# Fitting a minibinder to a helical face of COG2

The surface this minibinder covers is built from helices, with aromatic and aliphatic side chains lying among charged ones. It belongs to a COG complex component COG2 C-terminal domain-containing protein from Diversisporales.

Target sequence: MNDQPAIEESISSSLSSMQSDLPDLNQKIATILTKRCTETLRQHIRSVITQFRGSNTKPPTEASYFVPHIIKPLITFCKVNKQLLSGKRRNECNSIVADAVALRYYNIVFEHLTTLKKTEESSKIMKRLKKGKSTRSSFFAGNNNGDGSDESGALMSDEDKIRLQILLDVKQFGKEVWVFYSCIFVI

Starting binder: MSEKELEKEALVYLLEFLIRVAEFRIKAIRASGNLSPAQRRELRQLEERVRQLKKEKAKVLAS

Predicted starting complex, target first:
Amino acid sequence: MNDQPAIEESISSSLSSMQSDLPDLNQKIATILTKRCTETLRQHIRSVITQFRGSNTKPPTEASYFVPHIIKPLITFCKVNKQLLSGKRRNECNSIVADAVALRYYNIVFEHLTTLKKTEESSKIMKRLKKGKSTRSSFFAGNNNGDGSDESGALMSDEDKIRLQILLDVKQFGKEVWVFYSCIFVI
Amino acid sequence: MSEKELEKEALVYLLEFLIRVAEFRIKAIRASGNLSPAQRRELRQLEERVRQLKKEKAKVLAS
């Protein structure tokens, strides 16, 4: 009698039992992977913002270089451990990580867009104060300057270049994650 | 596109992505059948999370 089928069944049964008894392990794995995916994310997003602080930068046309790498620790983990996790456990872990990474990403983006808006408002206030400080007509002209603030319809402000880059980045992030999930969701 | 439109689009995209992932998790839990007490708690938490994300999305769109 060939023992190979009995050995394979015993191994499969042991793996199934381990996976069913370790939901906290799956959560712990997801926590570690989330940390790996997000530990440099704030630094990368800040680099995006600072790259447009200079004259003569062009509007962005593609996502930042770091975006395809955000979930790389998750992708690598899944490839290396494909045989160790059931499809159900793997999908659960992937979903927890994707949720946590995307939430972290949203919070950082929201924080930076808020700071960017405050910086723009402060700059506008400073321009008005300078004009009001010089003379009464300068103060009066400051109230009217809002009409003629546009220099050119062709030029994009540094702040709008940052906003466009952030938009390109988040769209690419969504594509990267959904491509990774295609075998789970699309099927 | 104006600065408000770009900002809204980026934030809304991420919120919609978060909703989609949460709804995927809900669907996966419900499809597993006999739910443990822990799975039932997770399901309720995810459903509340979807409601909160939709509320936040509405705030962003209205701003």

The 63-residue binder meets the target mainly through its first helix. Each round changes the working design, the best binder so far. All structures and binding effects here are computed, and would need experiments to confirm them.

## Round 1: R49N

Binder Arg49, on the second helix, forms a salt bridge with target Asp99. With asparagine there, predicted affinity is about the same. Asn49 finds no lasting partner, which suggests the bridge contributes little. The working design keeps arginine.

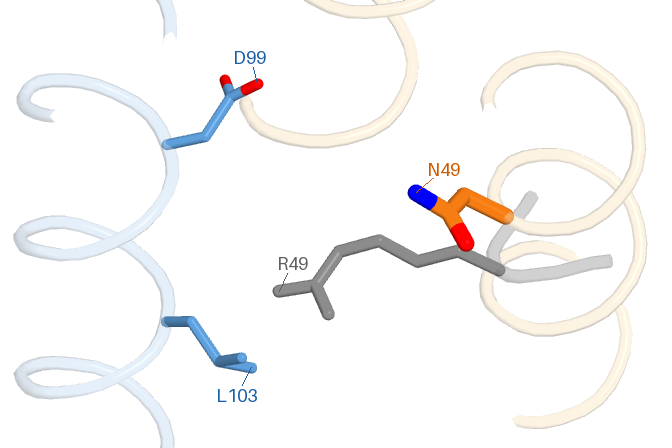
R49N near target Asp99 and Leu103, with the old side chain gray, the new one orange and target residues blue. Here and below, any dashes link polar atoms that lie close in one sampled model; only those that persist from model to model count as bonds in the text.

## Round 2: E3S and V21A

On the first helix, binder Glu3 pairs with target Arg163 but lies near the target's acidic Glu120 and Asp160. Binder Val21 rests against target Asp99. Together, the changes are expected to enhance affinity, and both enter the working design.

Ser3 hydrogen-bonds to Asp160 and still touches Arg163, while Ala21 meets target Tyr181. The binder's Arg49 bridge is lost. Relief of charge repulsion may explain the gain, though neither change is tested alone.

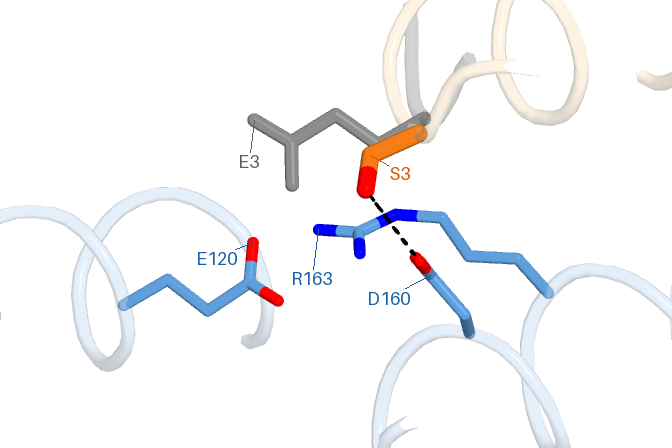
E3S beside target Glu120, Asp160 and Arg163.

## Round 3: R25I

Binder Arg25, initially bridged to target Asp99, now only grazes target Ser95. Predicted affinity is much lower with isoleucine, so arginine stays. Ile25 sits against Ser95, while binder Leu14 loses target Tyr105 and Phe173. The helix may settle differently, but the local contacts do not explain so large a drop.

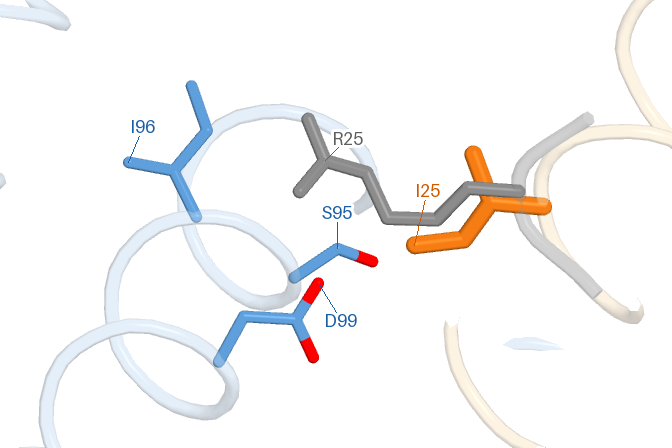
R25I with target Ser95, Ile96 and Asp99.

## Round 4: E9I

Binder Glu9 lies against target Leu167 and forms a salt bridge with target Lys171. Isoleucine is expected to reduce affinity sharply and is not kept. It preserves the Leu167 contact but cannot pair with the lysine, suggesting that this charge pair matters.

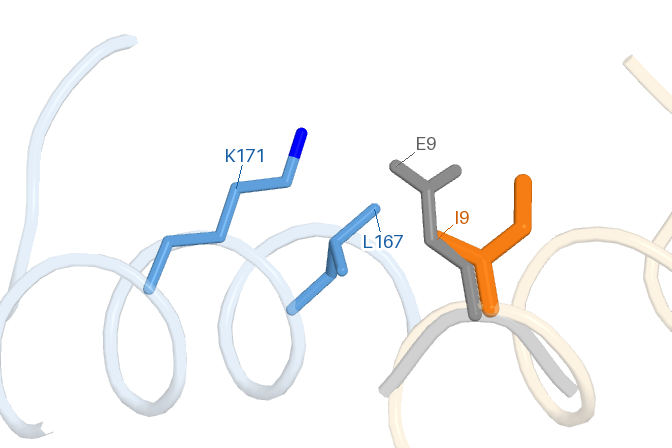
E9I beside target Leu167 and Lys171.

## Round 5: L11M and L14Y

Binder Leu11 touches target Tyr106, Phe110 and Leu113, while binder Leu14 nestles among target Tyr105, Tyr106, Val109, Val170 and Phe173. With both replaced, predicted affinity is far lower, and the leucines stay.

This variant cannot be placed reliably on the target. Tyrosine may be too large and polar for the pocket, although methionine could share the blame.

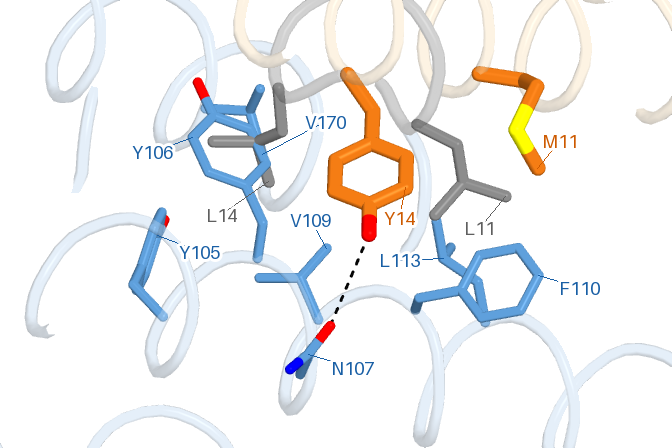
L11M and L14Y among target residues including Tyr105, Tyr106, Phe110 and Val170.

## Round 6: E7V and E9T

Binder Glu7 touches target Leu113 and bridges to target Lys117 and Arg163; binder Glu9 pairs with target Lys171. These changes are expected to reduce affinity greatly and are discarded.

Val7 touches Arg163 and Thr9 touches target Leu167, but their salt bridges are gone, and binder Leu11 loses its hydrophobic partners. Both new residues branch close to the backbone, which may also destabilize the helix.

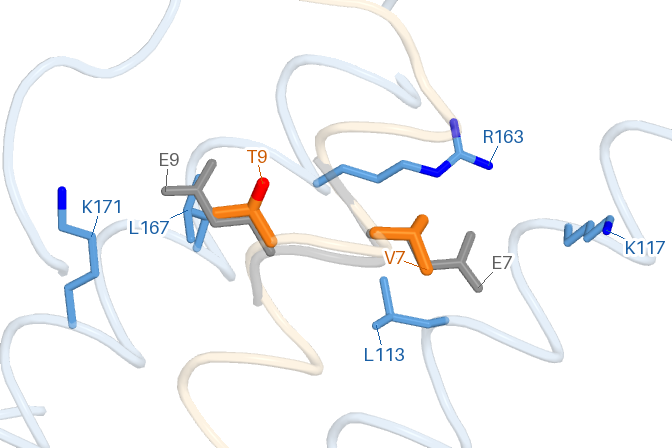
E7V and E9T with target Leu113, Lys117, Arg163, Leu167 and Lys171.

## Round 7: L11F and L14K

These binder leucines cover the hydrophobic patch around target Tyr106. Predicted affinity is much lower with phenylalanine and lysine, so neither is adopted.

Phe11 reaches only target Phe110, and Lys14 lies against Tyr106 and Phe110, away from the pocket around target Val170. The cost of burying a charge is a plausible cause, as is the ring's extra bulk.

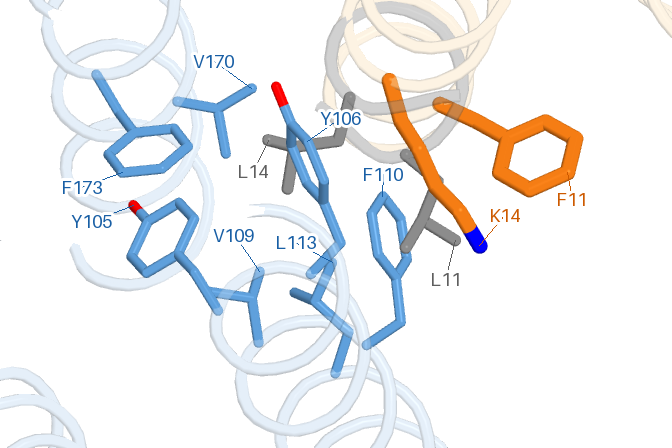
L11F and L14K among target residues including Tyr106, Phe110, Val170 and Phe173.

## Round 8: R49Q and E56Q

On the binder's second helix, Arg49 just brushes target Asp99, and Glu56 hydrogen-bonds to target Tyr106. Two glutamines leave predicted affinity essentially unchanged, and the working design stands. Gln49 has no stable contact, while Gln56 retains the hydrogen bond, so neither charge appears necessary.

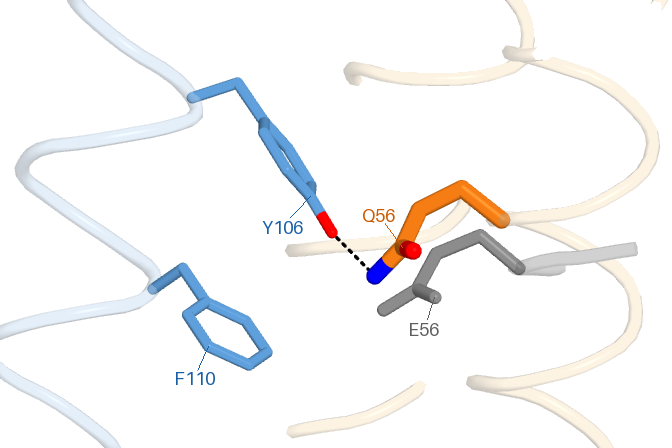
E56Q near target Tyr106 and Phe110.

## Round 9: Y13A and R25M

Binder Tyr13 lies across target Val170, Lys171 and Gly174 and hydrogen-bonds to the Lys171 backbone. Binder Arg25 skims target Ser95. The pair is expected to reduce affinity severely and is dropped.

No dependable arrangement of the complex emerges. Losing the tyrosine's ring and hydrogen bond could be costly, but replacing Arg25 may hurt too.

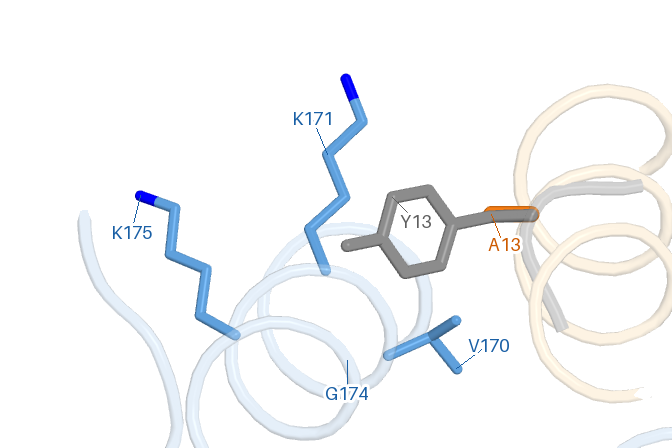
Y13A beside target Val170, Lys171, Gly174 and Lys175.

## Round 10: E7Q

Glutamine keeps roughly the shape of binder Glu7 while removing the charge that pairs with target Lys117 and Arg163. Predicted affinity holds about level, and the change is not carried forward. Gln7 still touches target Leu113, so the lost bridges seem to offer little net benefit.

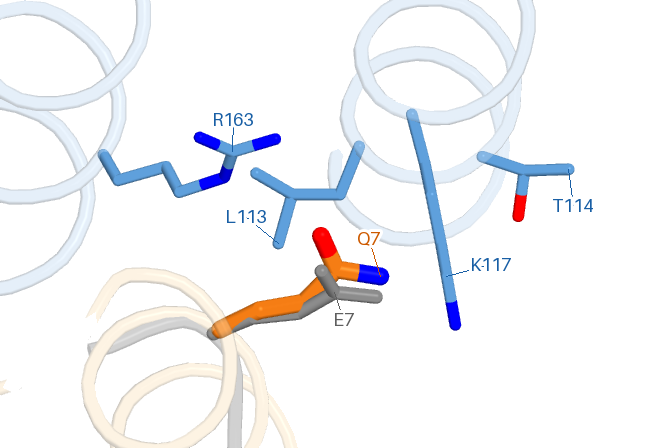
E7Q with target Leu113, Thr114, Lys117 and Arg163.

## Round 11: S3N and L11I

Binder Ser3 hydrogen-bonds to target Asp160, and binder Leu11 contacts target Tyr106, Phe110 and Leu113. The variant's predicted affinity is far lower, so it is set aside.

Asn3 touches target Arg163 but lacks the hydrogen bond, and Ile11 scarcely reaches Leu113. Shape may matter as much as hydrophobicity at position 11, though the two effects cannot be separated.

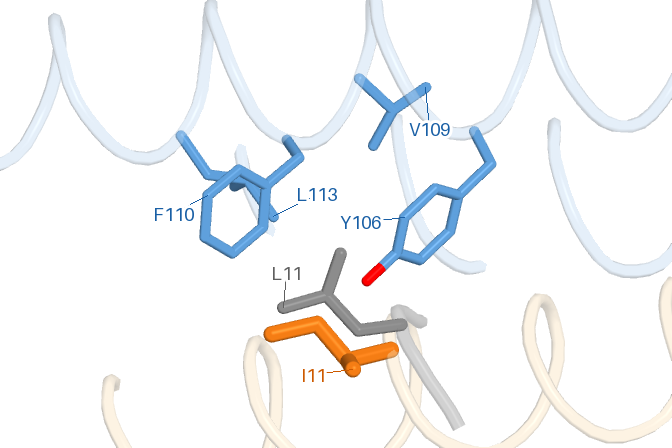
L11I beside target Tyr106, Val109, Phe110 and Leu113.

## Round 12: S3P and E9K

Binder Ser3 and Glu9 make polar links to target Asp160 and Lys171, respectively. Proline and lysine are expected to reduce affinity, and neither is kept.

Pro3 touches target Asp160 and Arg163 without a hydrogen bond, and Lys9 retains only target Leu167. Losing the Lys171 bridge probably contributes, as in round 4.

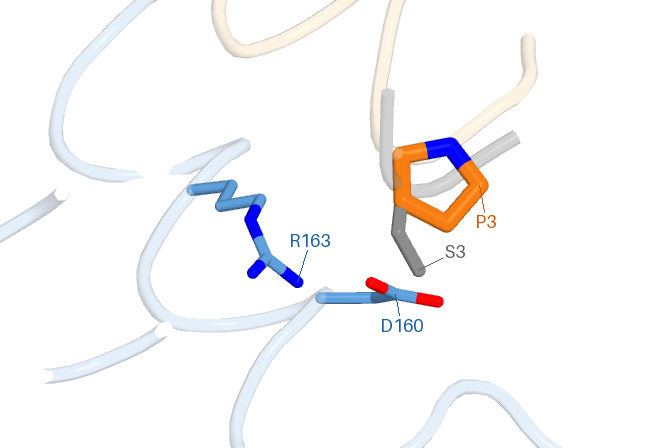
S3P near target Asp160 and Arg163.

## Round 13: R25S

Serine replaces binder Arg25, which makes only glancing contact with target Ser95. Predicted affinity is lower, and arginine remains. Ser25 gains a hydrogen bond to Ser95, yet binder Glu7 loses its bridge to target Arg163 and binder Leu14 loses target Phe173. As with isoleucine, the cost may arise elsewhere along the helix.

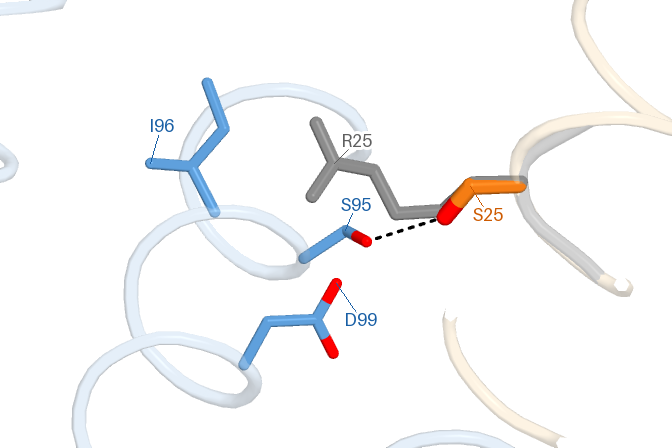
R25S with target Ser95, Ile96 and Asp99.

## Round 14: L11E and L18H

Binder Leu11 covers target Tyr106, Phe110 and Leu113, and binder Leu18 rests on target Ala102 and Leu103. Predicted affinity is much lower after these changes, which are rejected. The binder's placement becomes uncertain, plausibly because polar side chains would have to shed water against a largely nonpolar surface.

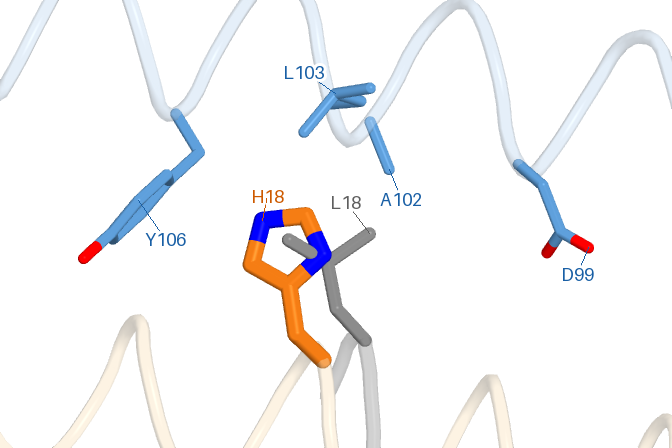
L18H near target Asp99, Ala102, Leu103 and Tyr106.

## Round 15: E7D

Aspartate shortens binder Glu7, which touches target Leu113 and pairs with target Lys117 and Arg163. The change is expected to enhance affinity and joins the working design.

Asp7 gives up Lys117 but keeps Leu113, and now nestles against Arg163 as well as bridging to it. Since neutral glutamine makes little difference, the gain probably reflects the shorter side chain's fit more than charge alone.

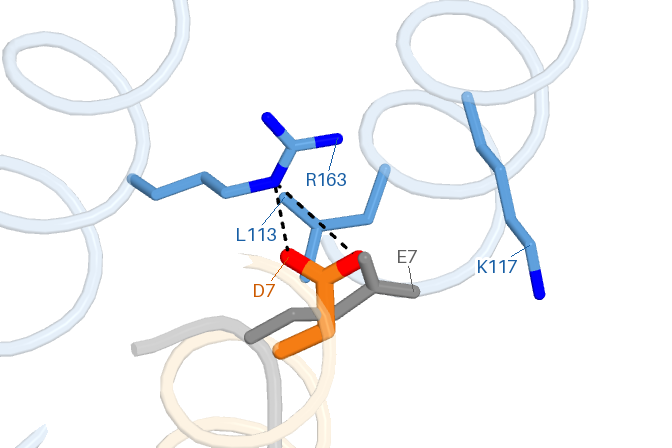
E7D with target Leu113, Lys117 and Arg163.

## The resulting design: E3S, E7D and V21A

The best design carries these three changes, and its predicted affinity is much higher than the starting binder's. Its interface is modelled with confidence, although Ser3 no longer shows the hydrogen bond to target Asp160, and binder Arg25 now touches target Glu92.

Final sequence: MSSKELDKEALVYLLEFLIRAAEFRIKAIRASGNLSPAQRRELRQLEERVRQLKKEKAKVLAS

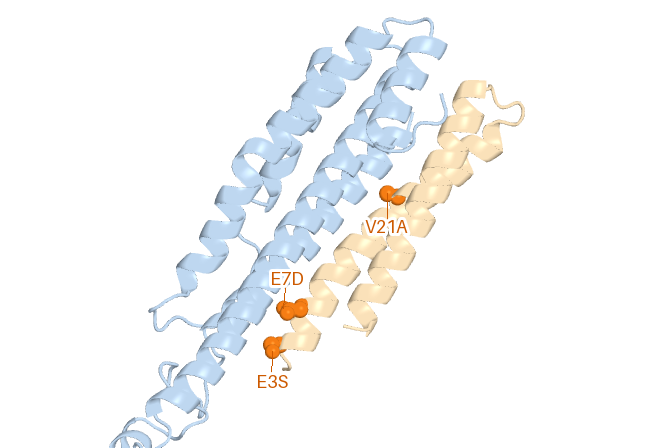
The final complex, with the target pale blue, the binder pale orange and the changed side chains as orange spheres.

## What this target wants

The predictions favor a helix with leucines at binder positions 11, 14 and 18, covering the hydrophobic surface around target Tyr106, and tyrosine at 13. That evidence comes from paired changes. Binder Phe17 and Phe24 add aromatic contacts but are untested.

Around this core, the predictions favor binder Glu9 facing target Lys171, a short aspartate at 7 beside target Arg163, and serine at 3 together with alanine at 21. Arginine is preferred at 25 despite its sparse contacts, while positions 49 and 56 tolerate neutral amides.

The changes to avoid, on these predictions, are removing the acid at binder position 9, replacing Arg25, and swapping the core leucines for polar, bulkier or differently branched side chains.